The site on desulfoferrodoxin, an iron protein that reduces superoxide, poses a problem of mixed chemistry. It consists largely of loops in which acidic, basic and nonpolar side chains lie close together, so a binder must cover hydrophobic surface while satisfying nearby polar groups. The binder here is a 121-residue nanobody.

Target sequence: MNNDLSIYVSKNSGTAVLLLQGNGTDLTCGSEPMAKIVANTTDAAQEKHVPHITKNGNNIDVSVGSVEHPMTPEHFIEWIILVSGDRLEMAKLTPDMKPRAQFHNVTSGTVYAYCNLHSLWKADI

Starting nanobody: QVQLVESGGGLVQAGGSLRLSCAASGFLPRPLAMAWYRQAPGKEREWVAAINTLFGEKRYADSVKGRFTISRDNAKNTVYLQMNSLKPEDTAVYYCNVYIQLENLDDEKYWGQGTQVTVSA

Modelled complex:
Amino acid sequence: MNNDLSIYVSKNSGTAVLLLQGNGTDLTCGSEPMAKIVANTTDAAQEKHVPHITKNGNNIDVSVGSVEHPMTPEHFIEWIILVSGDRLEMAKLTPDMKPRAQFHNVTSGTVYAYCNLHSLWKADI
Amino acid sequence: QVQLVESGGGLVQAGGSLRLSCAASGFLPRPLAMAWYRQAPGKEREWVAAINTLFGEKRYADSVKGRFTISRDNAKNTVYLQMNSLKPEDTAVYYCNVYIQLENLDDEKYWGQGTQVTVSA
Repeated sequence: MNNDLSIYVSKNSGTAVLLLQGNGTDLTCGSEPMAKIVANTTDAAQEKHVPHITKNGNNIDVSVGSVEHPMTPEHFIEWIILVSGDRLEMAKLTPDMKPRAQFHNVTSGTVYAYCNLHSLWKADI
Repeated sequence: QVQLVESGGGLVQAGGSLRLSCAASGFLPRPLAMAWYRQAPGKEREWVAAINTLFGEKRYADSVKGRFTISRDNAKNTVYLQMNSLKPEDTAVYYCNVYIQLENLDDEKYWGQGTQVTVSA
């Protein structure tokens, strides 16, 4: 099973959906086609955005990134998602939290993080 | 240097409306977000609303959802706050800020001087 995460967004509102199956080519938000966002393609500080993953026994500790990302109402990490085999797990964040998550019983997979200003970033476990 | 000027404040009765404007002058490279904050006497400055340039996503504090609307005019580097159904607790000095990305990929925030909003019972 691949560890891809298919996120589509409305470029006018920031409405985002996770595509569970299908190809997403006909997705619209109102009359506007939604666009698939691609991880690790935004010109921004990689050390603040690429998930930093540390193994902790059977678990992983994730911070975003190796240098801590800001967490303010206008600039923050909105969520961290683990994709691992047949499992998907989300930590939804608010600006009053640290940009961190822990995922249990994980040996392999891909971790995604979304910045409201700099879009989608990923790292393999 | 970026200069931000808020306008549109004033005195209004509860239930009324105001439209705040925040205009940026000078060179404004790579704006990432624009936001409104407010500060009531004796209280900490609090966030009210934000709009980003990535996908135009708008966010609001719970206390203003459904009553306030943030919008942006890209051509004029101006952000607006339409405030409807105003309550006395909305009384505050309202500040805008702009968040920009610097050449070294660090971020920087600039603040305006504020505009007074007073909502009478």

Residues are numbered sequentially along each chain, not by an antibody scheme, and replacements always refer to the binder. All structures and outcomes are computed, and none has been confirmed by experiment.

## Trial 1: Y99W

Tyr99 in CDR3 lies against target His75. Y99W makes predicted binding essentially no different, and the starting design remains the current lead. Tryptophan also reaches target Pro70 and hydrogen bonds to target Glu74, but contacts lost in CDR2 may offset this.

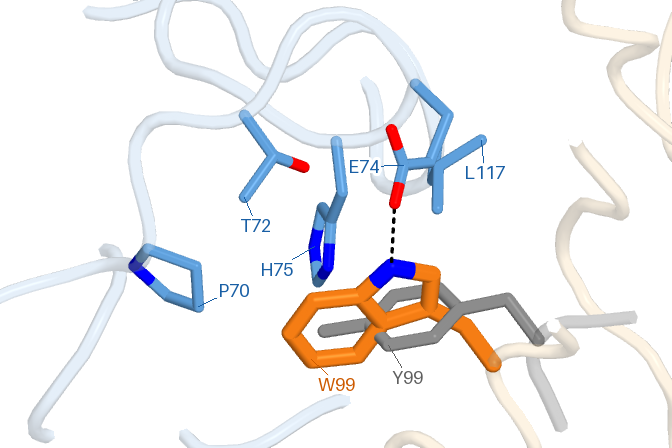
Y99W near target Pro70, Glu74 and His75, with the old side chain gray, the new one orange and target residues blue. Here and below, any dashes link polar atoms that lie close in one sampled model; a bond that most other predictions lack is treated as absent in the text.

## Trial 2: T53S/Q101R/L105G

Thr53 in CDR2 has no persistent contact. In CDR3, Gln101 hydrogen bonds to the backbone of target Asp43, and Leu105 rests on target Ala44. T53S/Q101R/L105G renders the binder far less potent at binding in the model. No reliable pose emerges. Glycine removes a packing side chain and may loosen CDR3, but the effects cannot be separated.

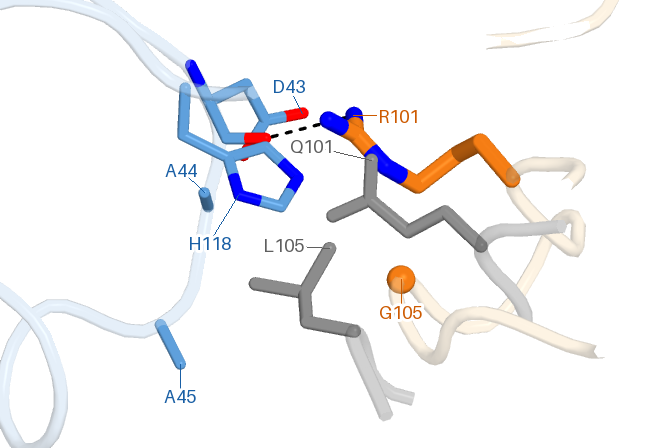
Q101R and L105G near target Asp43, Ala44 and His118.

## Trial 3: F55Y/G56I/R59P

In CDR2, Phe55 covers target Val9, Lys11 and Ile37, with backbone hydrogen bonds to Ser13 and Gly14, while Gly56 grazes that loop. Arg59 hydrogen bonds to the backbone of target Pro73 and contacts Phe76. With F55Y/G56I/R59P, predicted binding moves sharply downward. The complex cannot be modelled with confidence. Proline cannot supply arginine's hydrogen bond, and branched isoleucine may strain the turn.

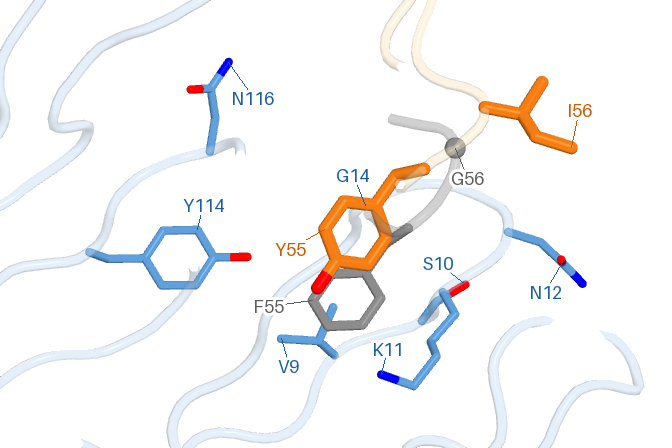
F55Y and G56I near target Val9, Lys11 and Asn12.

## Trial 4: A50P/R59Q

Ala50 in CDR2 abuts target Glu74, and Arg59 engages target Pro73 and Phe76. The expectation is that A50P/R59Q greatly weakens binding. The binder finds no convincing placement. Proline may distort its strand, and glutamine may be too short to substitute for arginine.

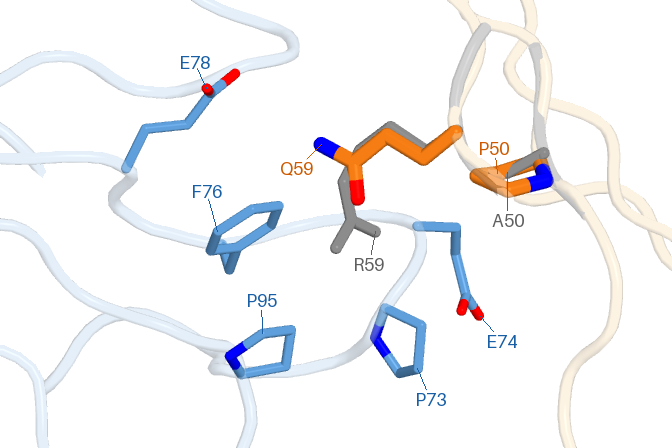
A50P/R59Q laid onto the earlier design's pose, near target Pro73, Glu74 and Phe76.

## Trial 5: R30N/T53V/Y99E

Arg30 in CDR1 brushes target Asp43, Thr53 has no regular partner, and Tyr99 meets target His75. Once R30N/T53V/Y99E is introduced, the modelled binder is neither appreciably tighter nor weaker, and the current lead stands. Asn30 and Val53 make no lasting contact. Glu99 hydrogen bonds to target His75 but approaches the like charge of Glu74, effects that may cancel.

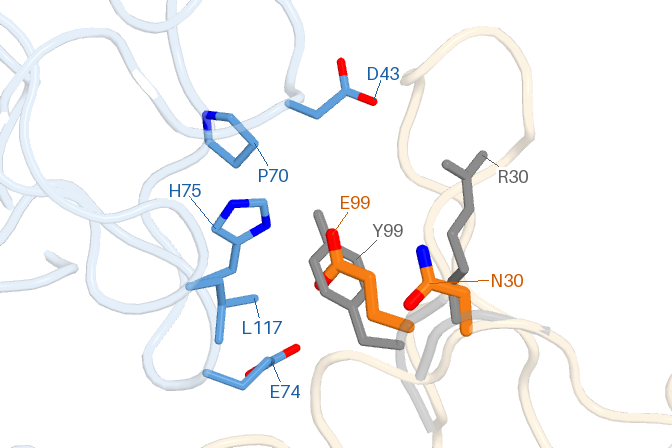
Y99E and R30N with target Asp43, Glu74 and His75.

## Trial 6: G56A

Gly56 lightly touches target Lys11, Asn12 and Ser13. Placed in the current lead, G56A severely impairs predicted binding. Alanine adds no contact, and neighboring Phe55 loses both its packing on target Ile37 and its backbone bond to Ser13. The turn may favor a backbone conformation that suits alanine poorly.

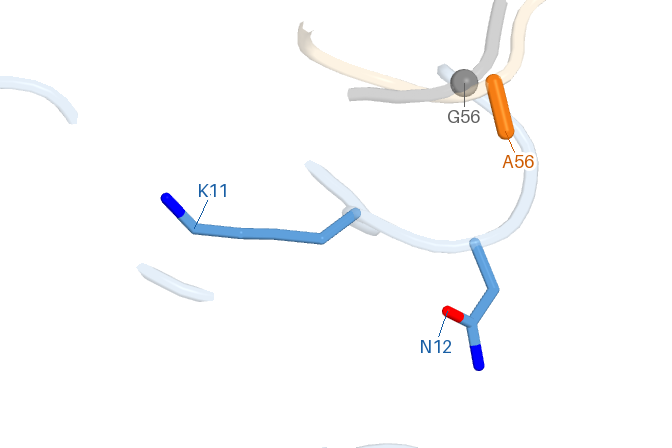
G56A beside target Lys11 and Asn12.

## Trial 7: F55Y/Y99E

Phe55 lies across target Val9, Lys11 and Ile37, and Tyr99 against target His75. F55Y/Y99E makes predicted binding stronger, and this variant becomes the current lead. Tyr55 contacts target Val9, Lys11 and Gly14 without the former backbone bonds. Glu99 again hydrogen bonds to target His75, and binder Ala35 meets target Glu74. The contacts do not clearly explain the gain, and neither replacement can be credited alone.

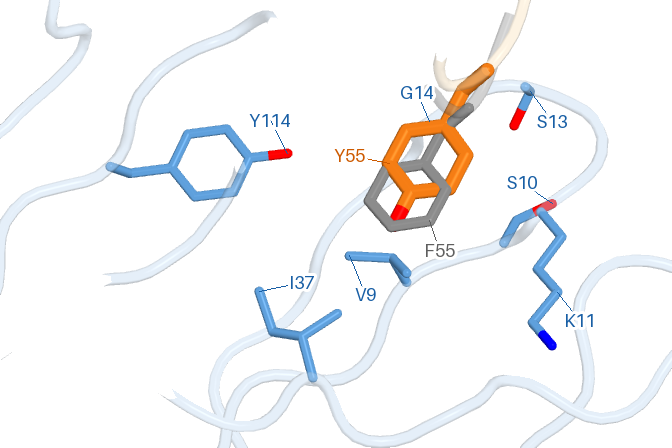
F55Y near target Val9, Lys11, Gly14 and Ile37.

## Trial 8: L32M/L54Y/Y55R

Leu32 in CDR1 and Leu54 in CDR2 both contact target Leu117, while Tyr55 covers target Val9, Lys11 and Gly14. L32M/L54Y/Y55R renders the binder much less potent in predicted binding. Arg55 forms a salt bridge with target Glu78 and hydrogen bonds to Gly14 and Tyr114, but leaves Val9 and Lys11. Met32 only skims target Leu117, and Tyr54 shifts to target Ser119. The new polar bonds apparently cannot repay the lost hydrophobic packing.

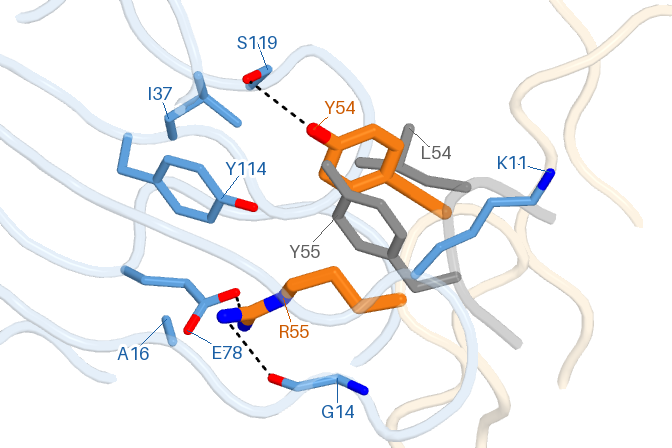
Y55R and L54Y near target Gly14, Glu78, Tyr114 and Ser119.

## Trial 9: L54F/L105V/K109N

Leu54 touches target Leu117, Leu105 rests on target Asp43 and Ala44, and Lys109 in CDR3 forms a salt bridge with target Glu74. For L54F/L105V/K109N, the computed direction of binding is steeply downward. No dependable pose is obtained. Removing the charge, shortening Leu105 or crowding position 54 could each contribute.

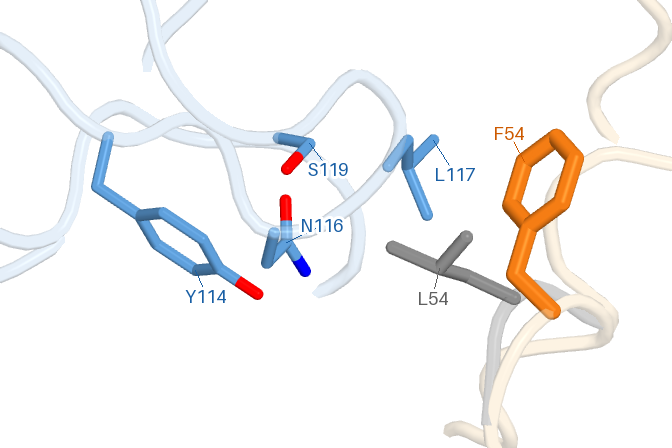
L54F laid onto the earlier design's pose, near target Leu117 and Ser119.

## Trial 10: G56N

Gly56 has no stable contact in the current lead. The prediction is that G56N strengthens binding, and it is carried forward. Asn56 only grazes target Asn12, but Tyr55 gains a backbone hydrogen bond to target Ser13. Asparagine adopts glycine-like turn conformations more readily than alanine or isoleucine, which could explain the contrast with earlier trials, although the surrounding sequence also differs.

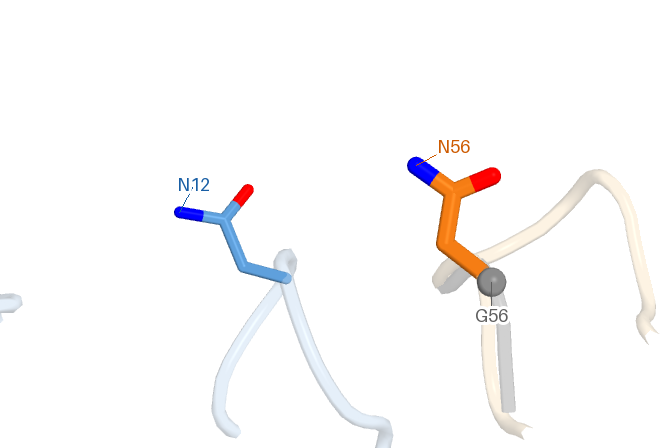
G56N beside target Asn12.

## Trial 11: E57R

Glu57 in CDR2 touches target Ser13 and sits near the like charge of target Glu78. Once E57R is introduced, the binder is predicted to hold about as tightly as before, so the current lead is retained. Arg57 forms a salt bridge with target Glu78, but Tyr55 loses its backbone bond to target Ser13, perhaps cancelling the benefit.

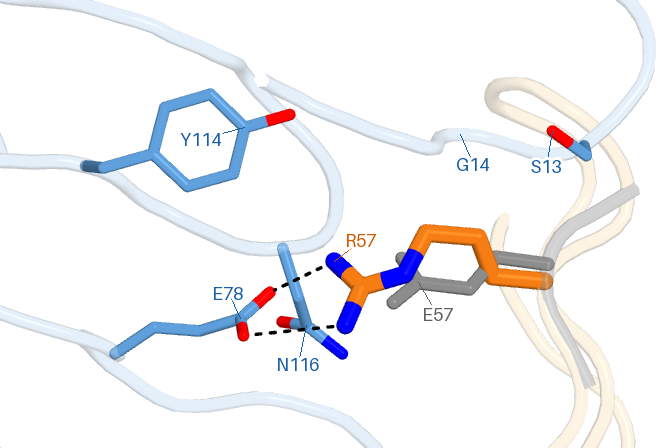
E57R near target Ser13, Gly14 and Glu78.

## Trial 12: N52E

Asn52 in CDR2 hydrogen bonds to the backbone of target Asn116 and contacts Leu117. Introduced into the current lead, N52E impairs modelled binding. Glu52 keeps the packing but loses the hydrogen bond, and Tyr55 loses its bond to target Ser13. An extra acid may be unwelcome near binder Glu57 and target Glu78.

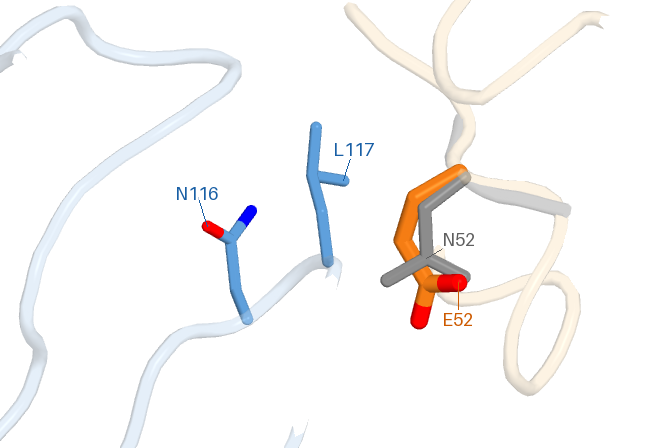
N52E near target Asn116 and Leu117.

## Trial 13: Q101Y/L105V

Gln101 bonds to the backbone of target Asp43, and Leu105 covers target Asp43 and Ala44. Q101Y/L105V makes predicted binding far weaker. Tyr101 scarcely reaches the target, and Val105 loses steady contact. Release of this loop probably outweighs a new salt bridge from binder Asp106 to target Lys48.

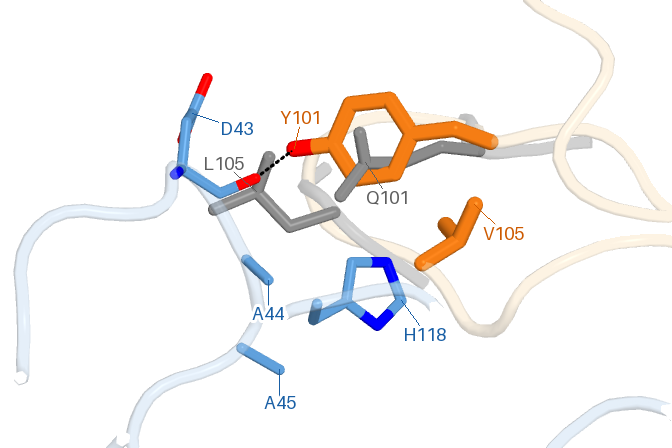
Q101Y/L105V near target Asp43 and Ala44.

## Trial 14: Q101D/L105I

Gln101 and Leu105 hold the target's Asp43–Ala44 segment in the current lead. Q101D/L105I renders the binder far less potent at binding, as computed. Neither new residue maintains contact. Aspartate lacks glutamine's hydrogen bond donor and may be repelled by target Asp43, while isoleucine may have the wrong shape despite matching leucine in size.

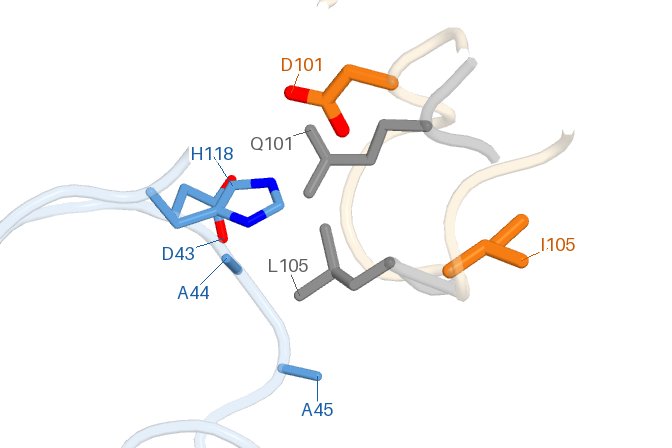
Q101D/L105I near target Asp43 and Ala44.

## Trial 15: N52E/E57R/E99W

Asn52 engages target Asn116 and Leu117, Glu57 lies near target Glu78, and Glu99 bonds to target His75 beside Glu74. With N52E/E57R/E99W, predicted binding moves upward, and the variant becomes the current lead.

Glu52 hydrogen bonds to target Asn116, Arg57 pairs with target Glu78, and Trp99 spans target Pro70, Glu74 and His75, hydrogen bonding to Glu74. Binder Asn97 also bonds to that acid, Gln101 switches to target His118, and Leu105 gains a backbone bond to target Ala45. None of the new residues helped when introduced singly into earlier designs, which suggests cooperation. Arg57 may offset the repulsion between Glu52 and target Glu78.

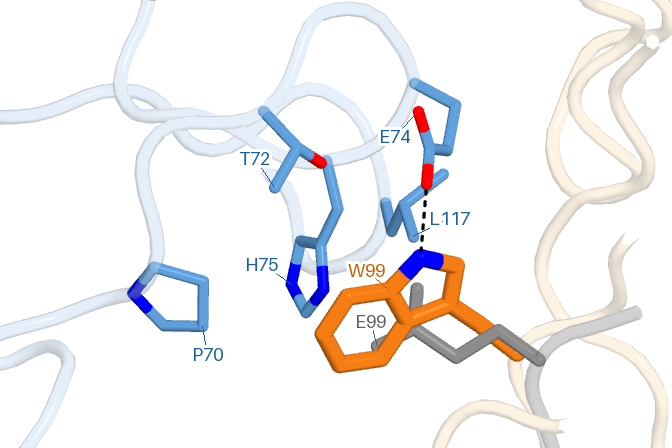
E99W near target Pro70, Glu74 and His75.

## Trial 16: A35V/E52T

Ala35 in CDR1 abuts target Glu74, and Glu52 engages target Asn116 and Leu117. A35V/E52T is expected to weaken binding. Thr52 keeps only the contact with target Leu117. Val35 still touches target Glu74, but framework Tyr37 no longer packs there. Crowding by valine or the lost hydrogen bond to target Asn116 could be responsible.

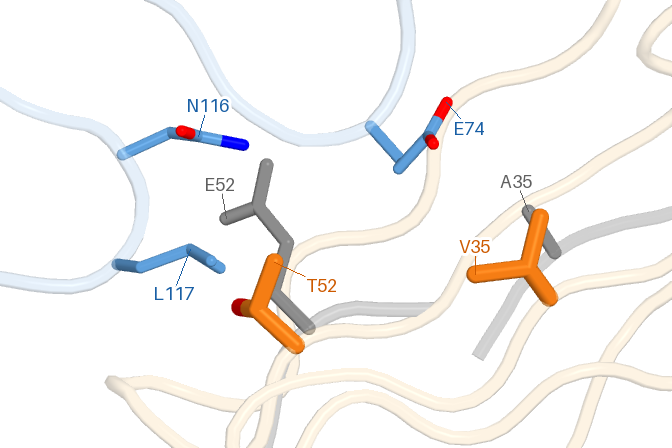
A35V/E52T with target Glu74, Asn116 and Leu117.

## Trial 17: Y55F

Tyr55 covers target Val9, Lys11 and Gly14, with a backbone bond to Ser13. Once Y55F is introduced, the modelled binder is neither clearly tighter nor weaker, and tyrosine is kept. Phe55 regains target Ile37 and the backbone bond to Gly14, while Arg59 loses target Phe76. The hydroxyl appears dispensable here.

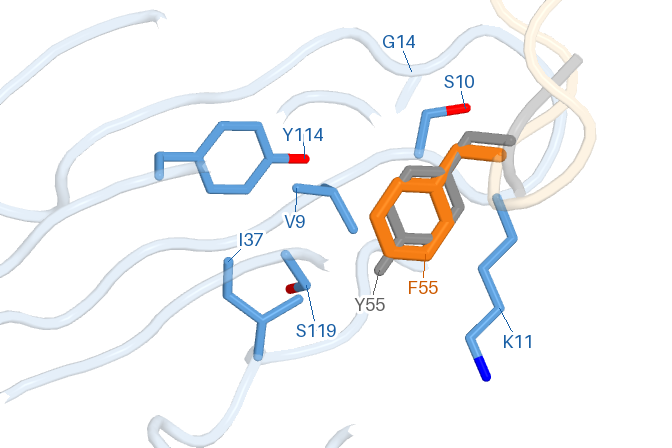
Y55F near target Val9, Lys11, Gly14 and Ile37.

## What the predictions favor

The best design comes from trial 15 and carries N52E/F55Y/G56N/E57R/Y99W relative to the start. It is predicted to bind far better, with a confidently modelled interface.

Final nanobody: QVQLVESGGGLVQAGGSLRLSCAASGFLPRPLAMAWYRQAPGKEREWVAAIETLYNRKRYADSVKGRFTISRDNAKNTVYLQMNSLKPEDTAVYYCNVWIQLENLDDEKYWGQGTQVTVSA

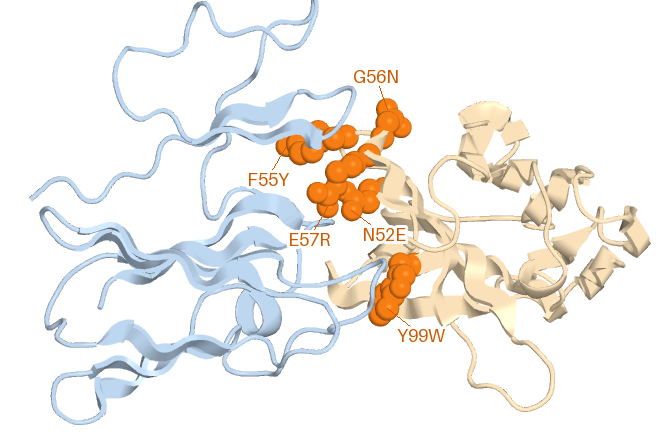
The final complex, with the target pale blue, the binder pale orange and side chains that differ from the start as orange spheres.

The predictions favor surrounding target Glu74 with hydrogen bond donors (binder Tyr37, Asn97 and Trp99), alongside small residues at 35 and 50. Framework Trp47 and Arg59 hold the adjacent target Pro73. CDR2 does best with an aromatic residue at 55 over target Val9 and Lys11, and asparagine at 56. Position 52 appears to need a hydrogen bond to target Asn116, and glutamate serves only in the design that also has Arg57 and Trp99. Binder Leu32 and Ala33 cover target Leu117, while Gln101 and Leu105 secure target His118 and the Asp43–Ala45 loop.

The changes to avoid are alanine at 56, an isolated acid at 52, and combinations that put proline into CDR2, trade hydrophobic packing for polar bonds, or replace Gln101 and Leu105 together. Added contacts or salt bridges alone do not ensure better predicted binding, and they seem to help only when neighboring interactions survive.